# Reading a nanobody interface, substitution by substitution

The starting design is a 115-residue nanobody that sits against strands and loops of its target, a 3-keto-disaccharide hydrolase domain-containing protein from Planctomycetota (possibly one domain of it). All structures and outcomes here are computed predictions, with nothing measured in a laboratory.

Target sequence: MLRCILLAILATMGSSCLQAGETRTWEGKWNNRKYNTTGPLKCVASSDDSGKWKATFTGLFKGDPFKYEATFQSKPMGKQLNLSGDAVIRGHQYQWTGSMKGNMLNGKYKSNIGYFGAFVLKEKK

Starting design: QLQLVESGGGLVQAGGSMRLSCAASRNFDDFSVGWHRQAPGKQRELVAKIFDESIRYADSVKGRFTISRDNTKNTVYLQMNSLKVEDTAVYYCAAQRFMGSEEYWGQGTQVTVSS

In silico complex, binder last:
């Protein structure tokens, strides 16, 4: 009859269900090297099977919260993922490249208004 | 360079209302804008701040003061209701560029609340 397959499927699925789309969190700091400013930054993101990421970035500037949504692409390169992305923040275009290696998410950015800098984020477990 | 000009201050009776304006010399949509005040013998304090959709008030003015922004007129307002004698101060408009270091201040407008 049809009794044993159900248990085996549930046990297998239960123990191996970490797939693409797992949400991950990194926290750290952004900087703007044009003006030598900095602040906290948090990234919450998940990926699909094609290496496309959907992310929410939240941070502070002089105590004022900001938030933006972004997408970025990852490509495997040895033991790290190479990243590229775009965002529109307050009507301005930002472009960035970066990496995920180990528990670190790092990026370099520039914008069409002359801002440039980096973010350095460490994964929260 | 951004220039900020406050207006609308003056003498008002306790319990009255007053509206302050802060006009910018150009578009300042990328700026966080706040009202600060300095009473005689006291340090300057933040009263209200607006940045994007984020609004913050000092506890002493919550429910009585309202900050608002009209980007088409490059102007920020402070509506002050239920005024008290302790609201007497010079009120300053200040703007801080998002993620930048640029900070600009107006010259201030006197608000005097009489009992």
């Amino acid at each position: 009859m049809l009794r044993c397959i159900l248990l085996a499927i549930l046990a297998t699925m239960g123990s191996s269900c970490l797939q693409a789309g797992e949400t991950r969190t990194w926290e750290g700091k952004w900087n703007n090297r044009k003006y030598n400013t900095t602040g906290p930054l948090k990234c919450v993101a998940s990926s699909d099977d094609s290496g496309k990421w959907k992310a929410t970035f939240t941070g502070l500037f002089k105590g004022d919260p900001f938030k933006y949504e972004a997408t970025f692409q990852s490509k495997p390169m040895g033991k790290q993922l190479n990243l590229s992305g775009d965002a529109v923040i307050r009507g301005h275009q930002y472009q960035w490249t970066g990496s995920m290696k180990g528990n670190m998410l790092n990026g370099k950015y520039k914008s069409n208004i002359g801002y440039f800098g980096a973010f350095v984020l460490k994964e929260k477990k | 360079q951004l220039q900020l000009v406050e207006s609308g201050g003056g003498l008002v009776q306790a319990g009255g209302s007053m509206r302050l304006s802060c006009a910018a010399s150009r578009n300042f949509d990328d700026f966080s804008v706040g009202w600060h005040r300095q009473a005689p013998g006291k340090q300057r304090e933040l009263v209200a701040k607006i940045f994007d959709e984020s609004i913050r008030y000092a506890d002493s003015v919550k429910g009585r003061f309202t900050i608002s922004r009209d980007n088409t007129k490059n102007t920020v307002y402070l509506q002050m209701n239920s005024l008290k004698v302790e609201d007497t101060a010079v009120y300053y408009c200040a703007a801080q560029r998002f993620m930048g270091s640029e900070e600009y201040w107006g010259q201030g407008t006197q608000v005097t609340v009489s009992s």

Numbering is sequential along each chain and follows no antibody scheme. The binder's first two binding loops, CDR1 and CDR2, meet a charged patch around target Asp64 and Arg90. Its third, CDR3, lays Phe98 and Met99 against the target's aromatic Trp30, Phe61, Phe66 and Tyr115.

Each variant is made from, and compared with, the best design so far.

## 1. Positions 30, 97 and 101

Binder Asp30 bonds with target Arg90 and His92, Arg97 grazes the aromatic patch, and Ser101 rests on target Tyr35. What follows from changing aspartate 30 to glutamine, arginine 97 to threonine and serine 101 to tryptophan?

The modelled interaction gets much weaker, and no reliable pose emerges. Lost charge or tryptophan's bulk could be responsible.

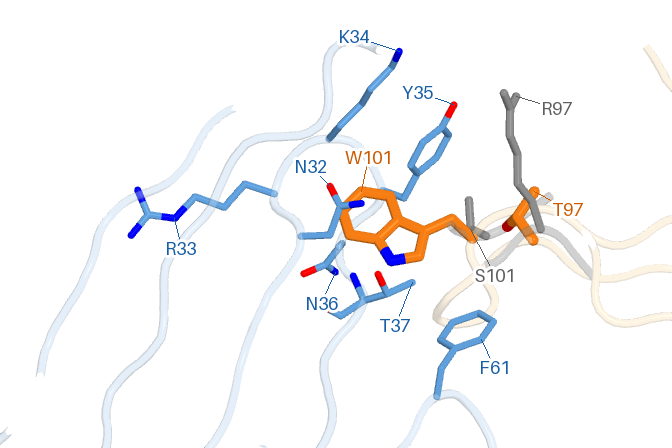
Serine 101 to tryptophan and arginine 97 to threonine, overlaid on the earlier pose near target Tyr35 and Phe61, with old side chains gray, new ones orange and target residues blue. Here and below, any dashes link polar atoms that lie close in one sampled model; the text goes by what most predictions agree on, which may be fewer bonds.

## 2. Position 96

Binder Gln96 lies against target Phe61 and Lys62. What does glutamine 96 to arginine do?

It strengthens the modelled interaction and is carried forward. Arginine touches the same residues, while binder Met99 trades a backbone hydrogen bond to target Asn32 for packing. The longer side chain may cover Phe61 better, but the contacts give no clear explanation.

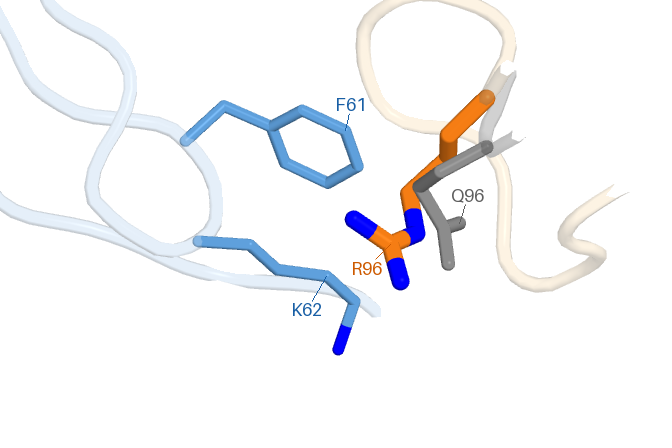
Glutamine 96 to arginine beside target Phe61 and Lys62.

## 3. Positions 29 and 100

Binder Asp29 now only brushes target Arg90, and Gly100 skims the surface around target Tyr35. How do aspartate 29 to isoleucine and glycine 100 to lysine fare?

The modelled interaction gets stronger, and both are kept. Ile29 packs against Arg90 and Lys100 against Tyr35, although binder Asp30 loses its packing with Arg90. Added hydrocarbon surface at either position may explain the gain.

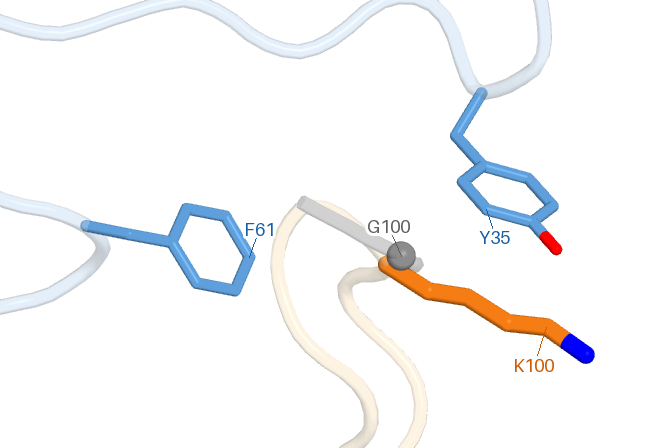
Glycine 100 to lysine near target Tyr35 and Phe61.

## 4. Positions 32, 51 and 98

Binder Ser32 hydrogen-bonds to target Asp64, Phe51 leans on target Arg90, and Phe98 meets target Phe61 and Phe66. What about serine 32 to threonine, phenylalanine 51 to leucine and phenylalanine 98 to glutamate?

Predicted binding is far weaker, with no dependable pose. A carboxylate among aromatic rings is a likely cause, though its effect is not isolated.

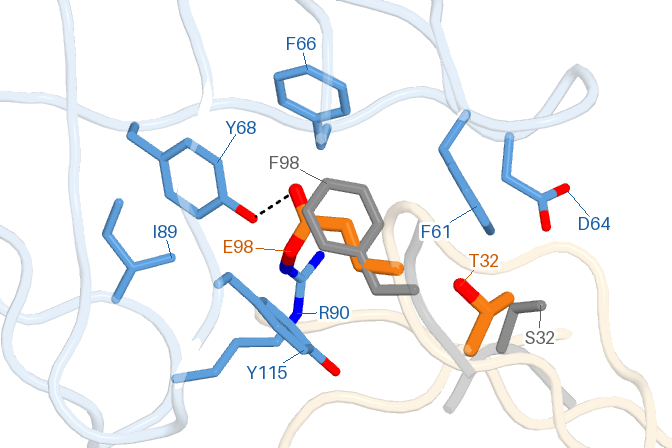
Phenylalanine 98 to glutamate and serine 32 to threonine near target Phe61, Asp64 and Phe66.

## 5. Position 98

Besides its ring contacts, binder Phe98 makes a backbone hydrogen bond to target Tyr115. What happens with phenylalanine 98 to proline alone?

The modelled interaction weakens sharply, and the binder's placement becomes uncertain. Proline has neither an aromatic ring nor a backbone NH, so packing and hydrogen bonding could both suffer.

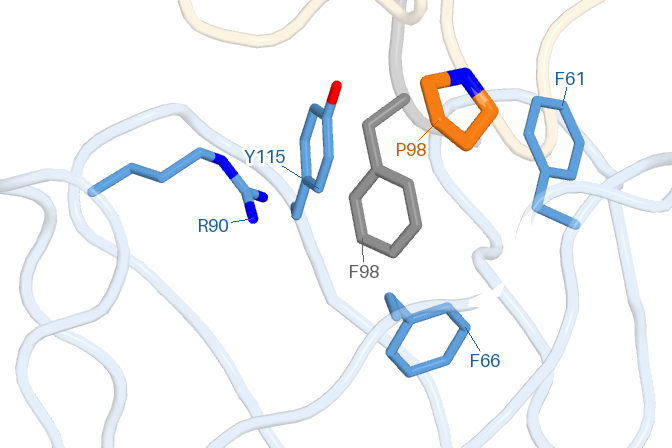
Phenylalanine 98 to proline, overlaid on the earlier pose near target Phe61, Phe66 and Tyr115.

## 6. Position 98

At the same site, against target Phe61 and Phe66, how does phenylalanine 98 to valine compare?

It too gives a far weaker modelled interaction and no trustworthy pose. Valine is hydrophobic and has an ordinary backbone, which suggests that the ring's size and shape matter.

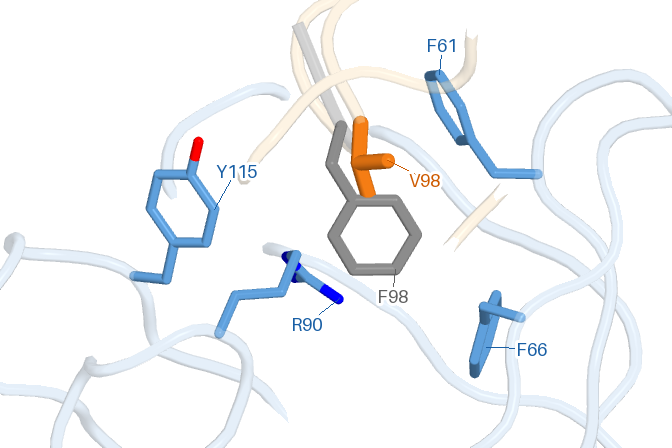
Phenylalanine 98 to valine near target Phe61 and Phe66.

## 7. Positions 99 and 100

Binder Met99 nestles against target Trp30, Asn32 and Tyr115, and Lys100 against target Tyr35. What comes of methionine 99 to aspartate with lysine 100 to aspartate?

Predicted binding drops steeply, leaving the pose unresolved. Short, charged side chains probably cover these rings poorly and are costly to pull out of water.

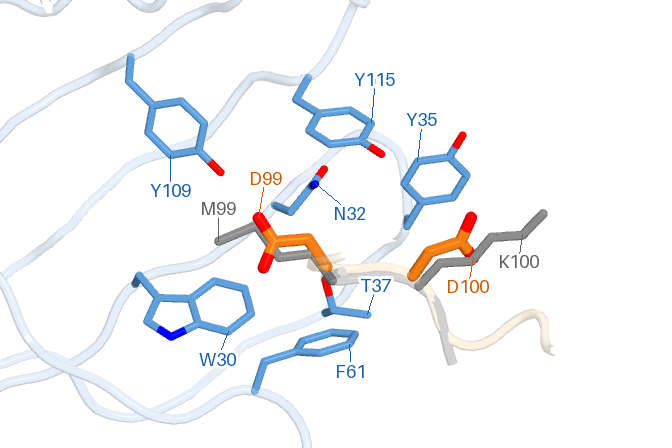
Methionine 99 and lysine 100, each to aspartate, near target Trp30, Tyr35 and Tyr115.

## 8. Positions 52 and 100

Binder Asp52 forms a salt bridge with target Arg90, while Lys100 lies on target Tyr35. What is the effect of aspartate 52 to glutamate and lysine 100 to serine?

The modelled interaction becomes much weaker. Both positions keep their partners, but binder Asp30 loses its salt bridge to Arg90. With other contacts appearing elsewhere, the size of the drop is hard to explain.

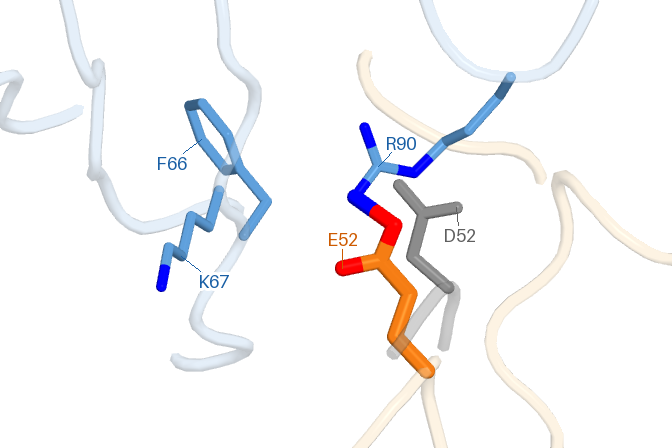
Aspartate 52 to glutamate near target Lys67 and Arg90.

## 9. Positions 29, 52 and 97

Binder Ile29 and Asp52 both touch target Arg90, while Arg97 hardly reaches the target. What do isoleucine 29 to aspartate, aspartate 52 to leucine and arginine 97 to glutamate do?

They greatly weaken the modelled interaction. Asp29 holds no steady contact, Leu52 meets target Phe66 and Arg90 without a salt bridge, and binder Asp30 loses its hydrogen bond to target His92. These losses plausibly add up.

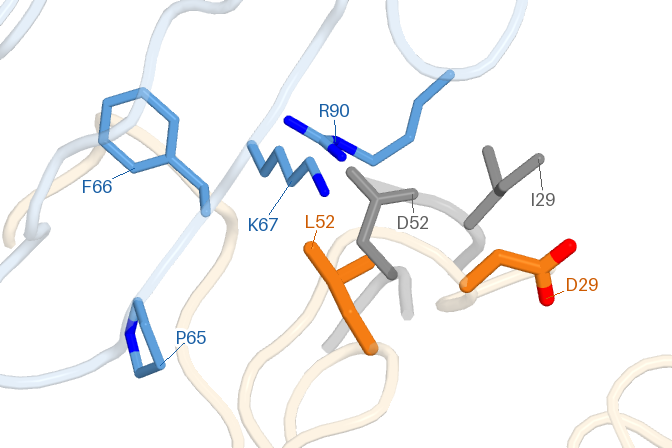
Aspartate 52 to leucine and isoleucine 29 to aspartate near target Phe66 and Arg90.

## 10. Positions 49 and 51

Binder Lys49 pairs with target Asp64, and Phe51 rests on target Arg90. Where do lysine 49 to arginine and phenylalanine 51 to valine lead?

The modelled interaction is about unchanged, and neither is kept. Arg49 loses steady contact, while Val51 packs against target Asp64 and Pro65, and binder Phe98 exchanges target Phe61 for Ile89 and Arg90. Gains may offset losses.

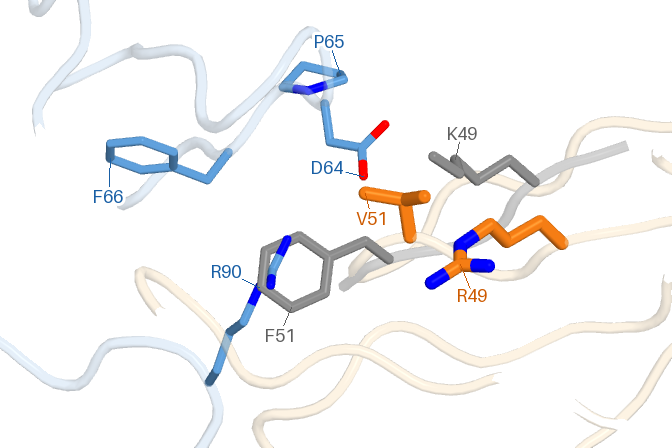
Phenylalanine 51 to valine and lysine 49 to arginine near target Asp64 and Pro65.

## 11. Positions 51, 52 and 101

Binder Phe51 and Asp52 contact target Arg90, and Ser101 now only skims target Thr37, Phe61 and Lys62. What results from phenylalanine 51 to isoleucine, aspartate 52 to asparagine and serine 101 to proline?

A stronger modelled interaction makes this the best design so far. Ile51 meets target Asp64, Asn52 stays on Arg90, and Pro101 packs against target Tyr35 and Thr37. Binder Phe98 gains target Ile89 and Arg90. Better packing, and perhaps a stiffer CDR3, seem to outweigh the lost salt bridges from positions 30 and 52 to Arg90.

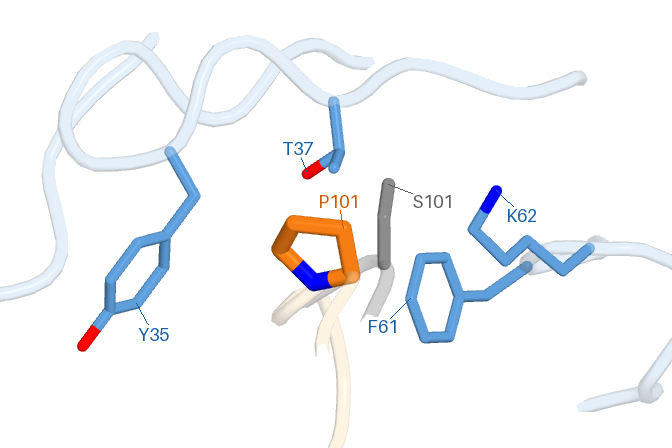
Serine 101 to proline near target Tyr35 and Thr37.

## 12. Positions 52, 97 and 102

Binder Asn52 touches target Arg90, Arg97 makes only glancing contacts, and Glu102 has no steady partner. How do asparagine 52 to glutamate, arginine 97 to glutamate and glutamate 102 to proline perform?

The modelled interaction gets weaker. Glu52 forms a salt bridge with Arg90, but binder Arg56 loses its own with target Asp64. That loss, or the CDR3 changes, may outweigh the new pairing.

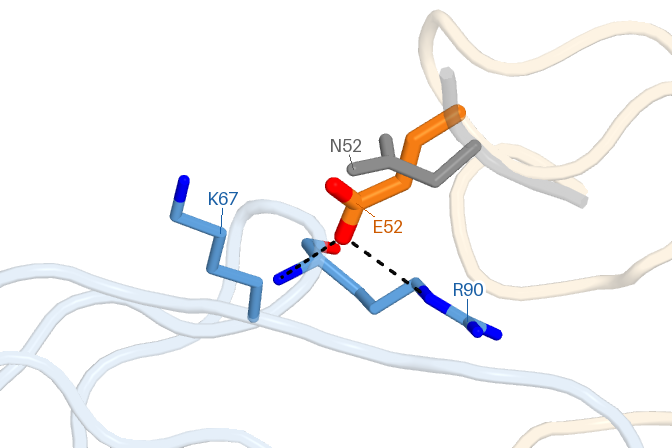
Asparagine 52 to glutamate near target Lys67 and Arg90.

## 13. Position 96

Binder Arg96 lies against target Phe61 and the likewise positive Lys62. What does arginine 96 to tyrosine bring?

Predicted binding weakens. Tyrosine keeps both contacts, removes the like-charge pairing and hydrogen-bonds to target Asp64, yet binder Asp30 lets go of target His92. That separate loss may matter, since the local contacts do not explain the result.

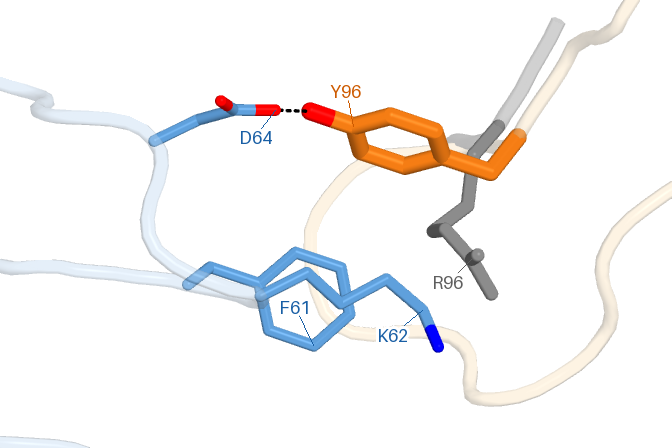
Arginine 96 to tyrosine near target Phe61, Lys62 and Asp64.

## 14. Positions 29, 51 and 99

Binder Ile29 touches target Arg90, Ile51 target Asp64, and Met99 the site around target Trp30. What follows from isoleucine 29 to aspartate, isoleucine 51 to phenylalanine and methionine 99 to glutamine?

The modelled interaction is much weaker. Asp29 makes a backbone hydrogen bond to Arg90, Phe51 broadens its contacts, and Gln99 adds hydrogen bonds to target Asn32 and Tyr109. Those bonds may not repay burying an amide, though the other substitutions could also contribute.

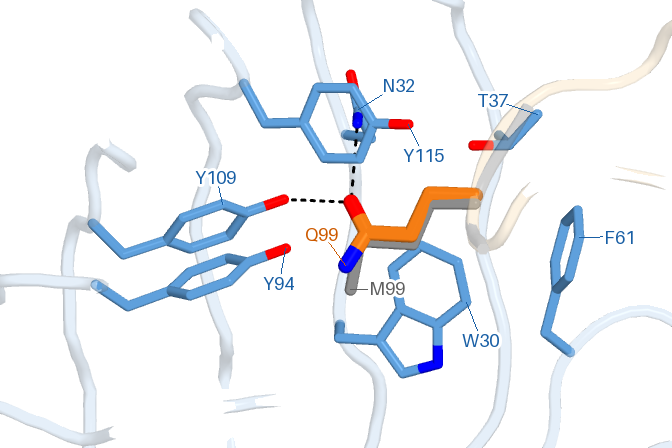
Methionine 99 to glutamine near target Trp30, Asn32 and Tyr109.

## 15. Positions 32, 99 and 100

Binder Ser32 grazes target Asp64, while Met99 and Lys100 cover target Trp30 and Tyr35. What about serine 32 to tyrosine, methionine 99 to leucine and lysine 100 to valine?

Together they weaken the modelled interaction. Each gains contacts, with Tyr32 reaching target Asp64, Pro65 and Arg90. However, binder Ile51, Asn52 and Arg56 lose their former partners, suggesting that tyrosine crowds CDR2.

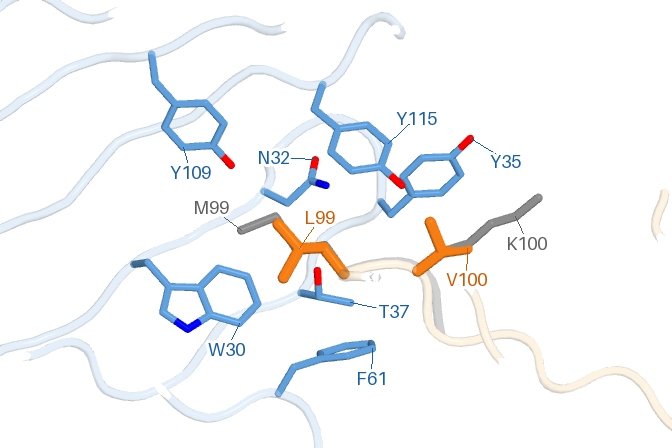
Methionine 99 to leucine and lysine 100 to valine near target Trp30, Tyr35 and Tyr115.

## 16. Positions 56, 97 and 98

Binder Arg56 pairs with target Asp64, Arg97 remains peripheral, and Phe98 sits against target Phe66, Ile89 and Arg90. How do arginine 56 to histidine, arginine 97 to leucine and phenylalanine 98 to isoleucine fare?

Predicted binding falls a long way, and no credible pose remains. Removing both the ring and a salt-bridging arginine is probably costly.

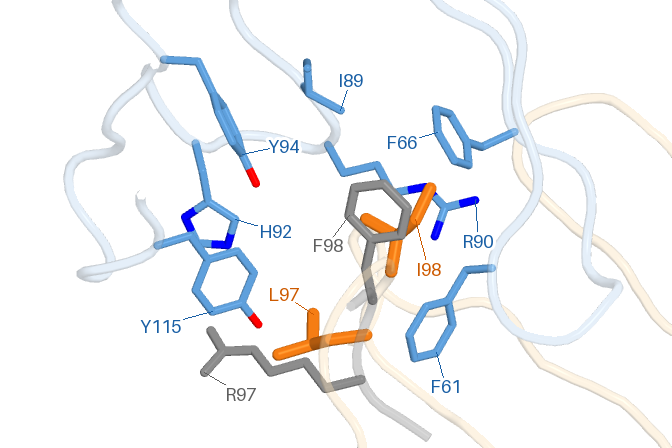
Phenylalanine 98 to isoleucine and arginine 97 to leucine near target Phe66, Ile89 and Tyr115.

## 17. Positions 52, 97 and 98

Binder Asn52 and Phe98 share target Arg90, and Arg97 brushes target Tyr115. What happens with asparagine 52 to serine, arginine 97 to tyrosine and phenylalanine 98 to serine?

The modelled interaction gets far weaker, without a settled pose. Serine likely leaves the ring's site empty, and a tyrosine next door apparently cannot compensate.

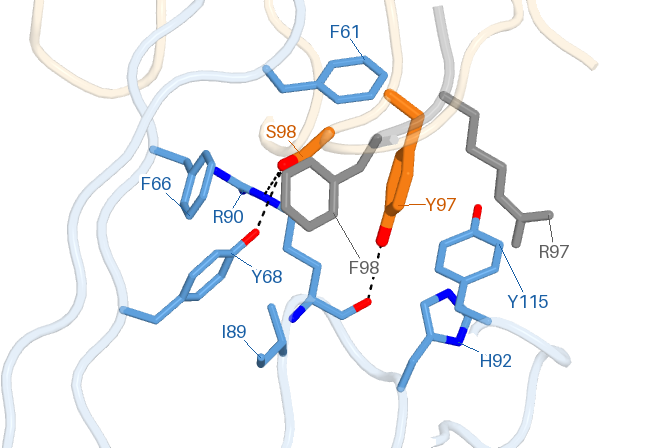
Phenylalanine 98 to serine and arginine 97 to tyrosine near target Phe66, Arg90 and Tyr115.

## 18. Positions 97, 98 and 101

Binder Arg97 skims target Phe61, Phe98 meets target Phe66 and Ile89, and Pro101 covers target Tyr35 and Thr37. What do arginine 97 to glutamate, phenylalanine 98 to tryptophan and proline 101 to leucine yield?

A much weaker modelled interaction results. Trp98 reaches more aromatic neighbours but misses Ile89, Leu101 exchanges Tyr35 for target Lys62, and Glu97 stays marginal. An oversized ring or a looser loop could be the cause.

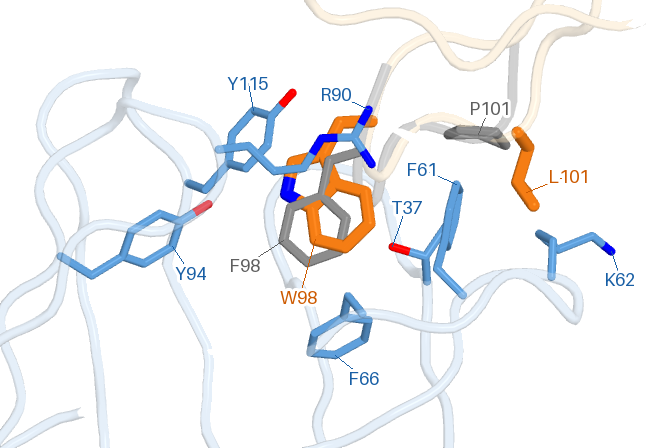
Phenylalanine 98 to tryptophan and proline 101 to leucine near target Thr37, Lys62 and Phe66.

## 19. Positions 49 and 98

Binder Lys49 forms a salt bridge with target Asp64, and Phe98 adjoins target Phe66 and Ile89. What is the effect of lysine 49 to asparagine with phenylalanine 98 to tyrosine?

Predicted binding weakens greatly, and the pose is uncertain. Variant 10 tolerates losing that salt bridge, so suspicion falls on tyrosine's hydroxyl in a hydrophobic site, though neither substitution is tested alone.

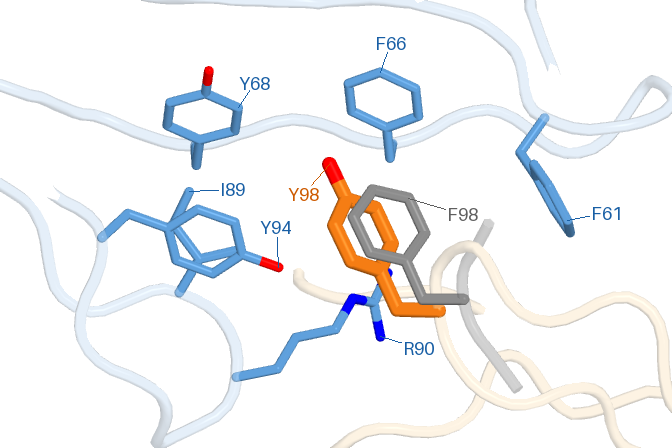
Phenylalanine 98 to tyrosine near target Phe66, Tyr68 and Ile89.

## What this target wants

Variant 11, which also carries the substitutions of variants 2 and 3, is the best overall. Its interface is confidently predicted, and its modelled interaction is far stronger than the starting design's.

Final design: QLQLVESGGGLVQAGGSMRLSCAASRNFIDFSVGWHRQAPGKQRELVAKIINESIRYADSVKGRFTISRDNTKNTVYLQMNSLKVEDTAVYYCAARRFMKPEEYWGQGTQVTVSS

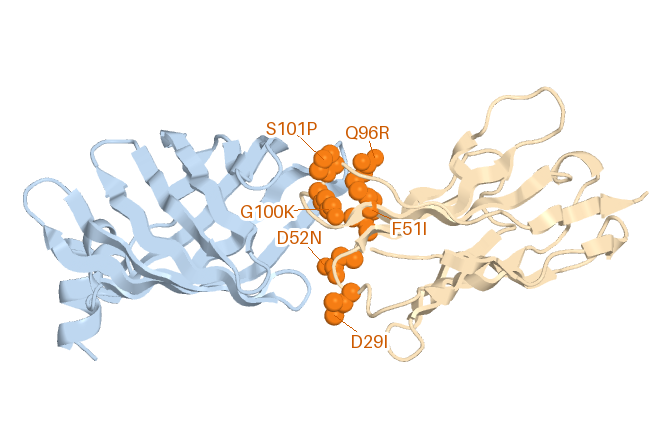
The final complex, with the target pale blue, the binder pale orange and side chains that differ from the start as orange spheres.

Above all, the predictions favor phenylalanine at binder position 98, against target Phe66, Ile89 and Arg90. Every variant replacing it fares far worse, though only proline and valine are tested alone. Arginine at 96 outranks both glutamine and tyrosine beside target Phe61 and Lys62.

Evidence elsewhere comes from combined substitutions. It favors the binder's hydrophobic Met99 against target Trp30 and Tyr115, with its long Lys100 and rigid Pro101 on target Tyr35. At the charged patch, binder Ile29, Ile51 and Asn52 supply packing, Asp30 bonds to target His92, and Lys49 and Arg56 pair with target Asp64.

The predictions disfavor variants with acidic residues at binder positions 97 to 100 or a polar residue at 99, and those that gain a hydrogen bond or salt bridge while dislodging binder Asp30 from target His92 or binder Arg56 from target Asp64.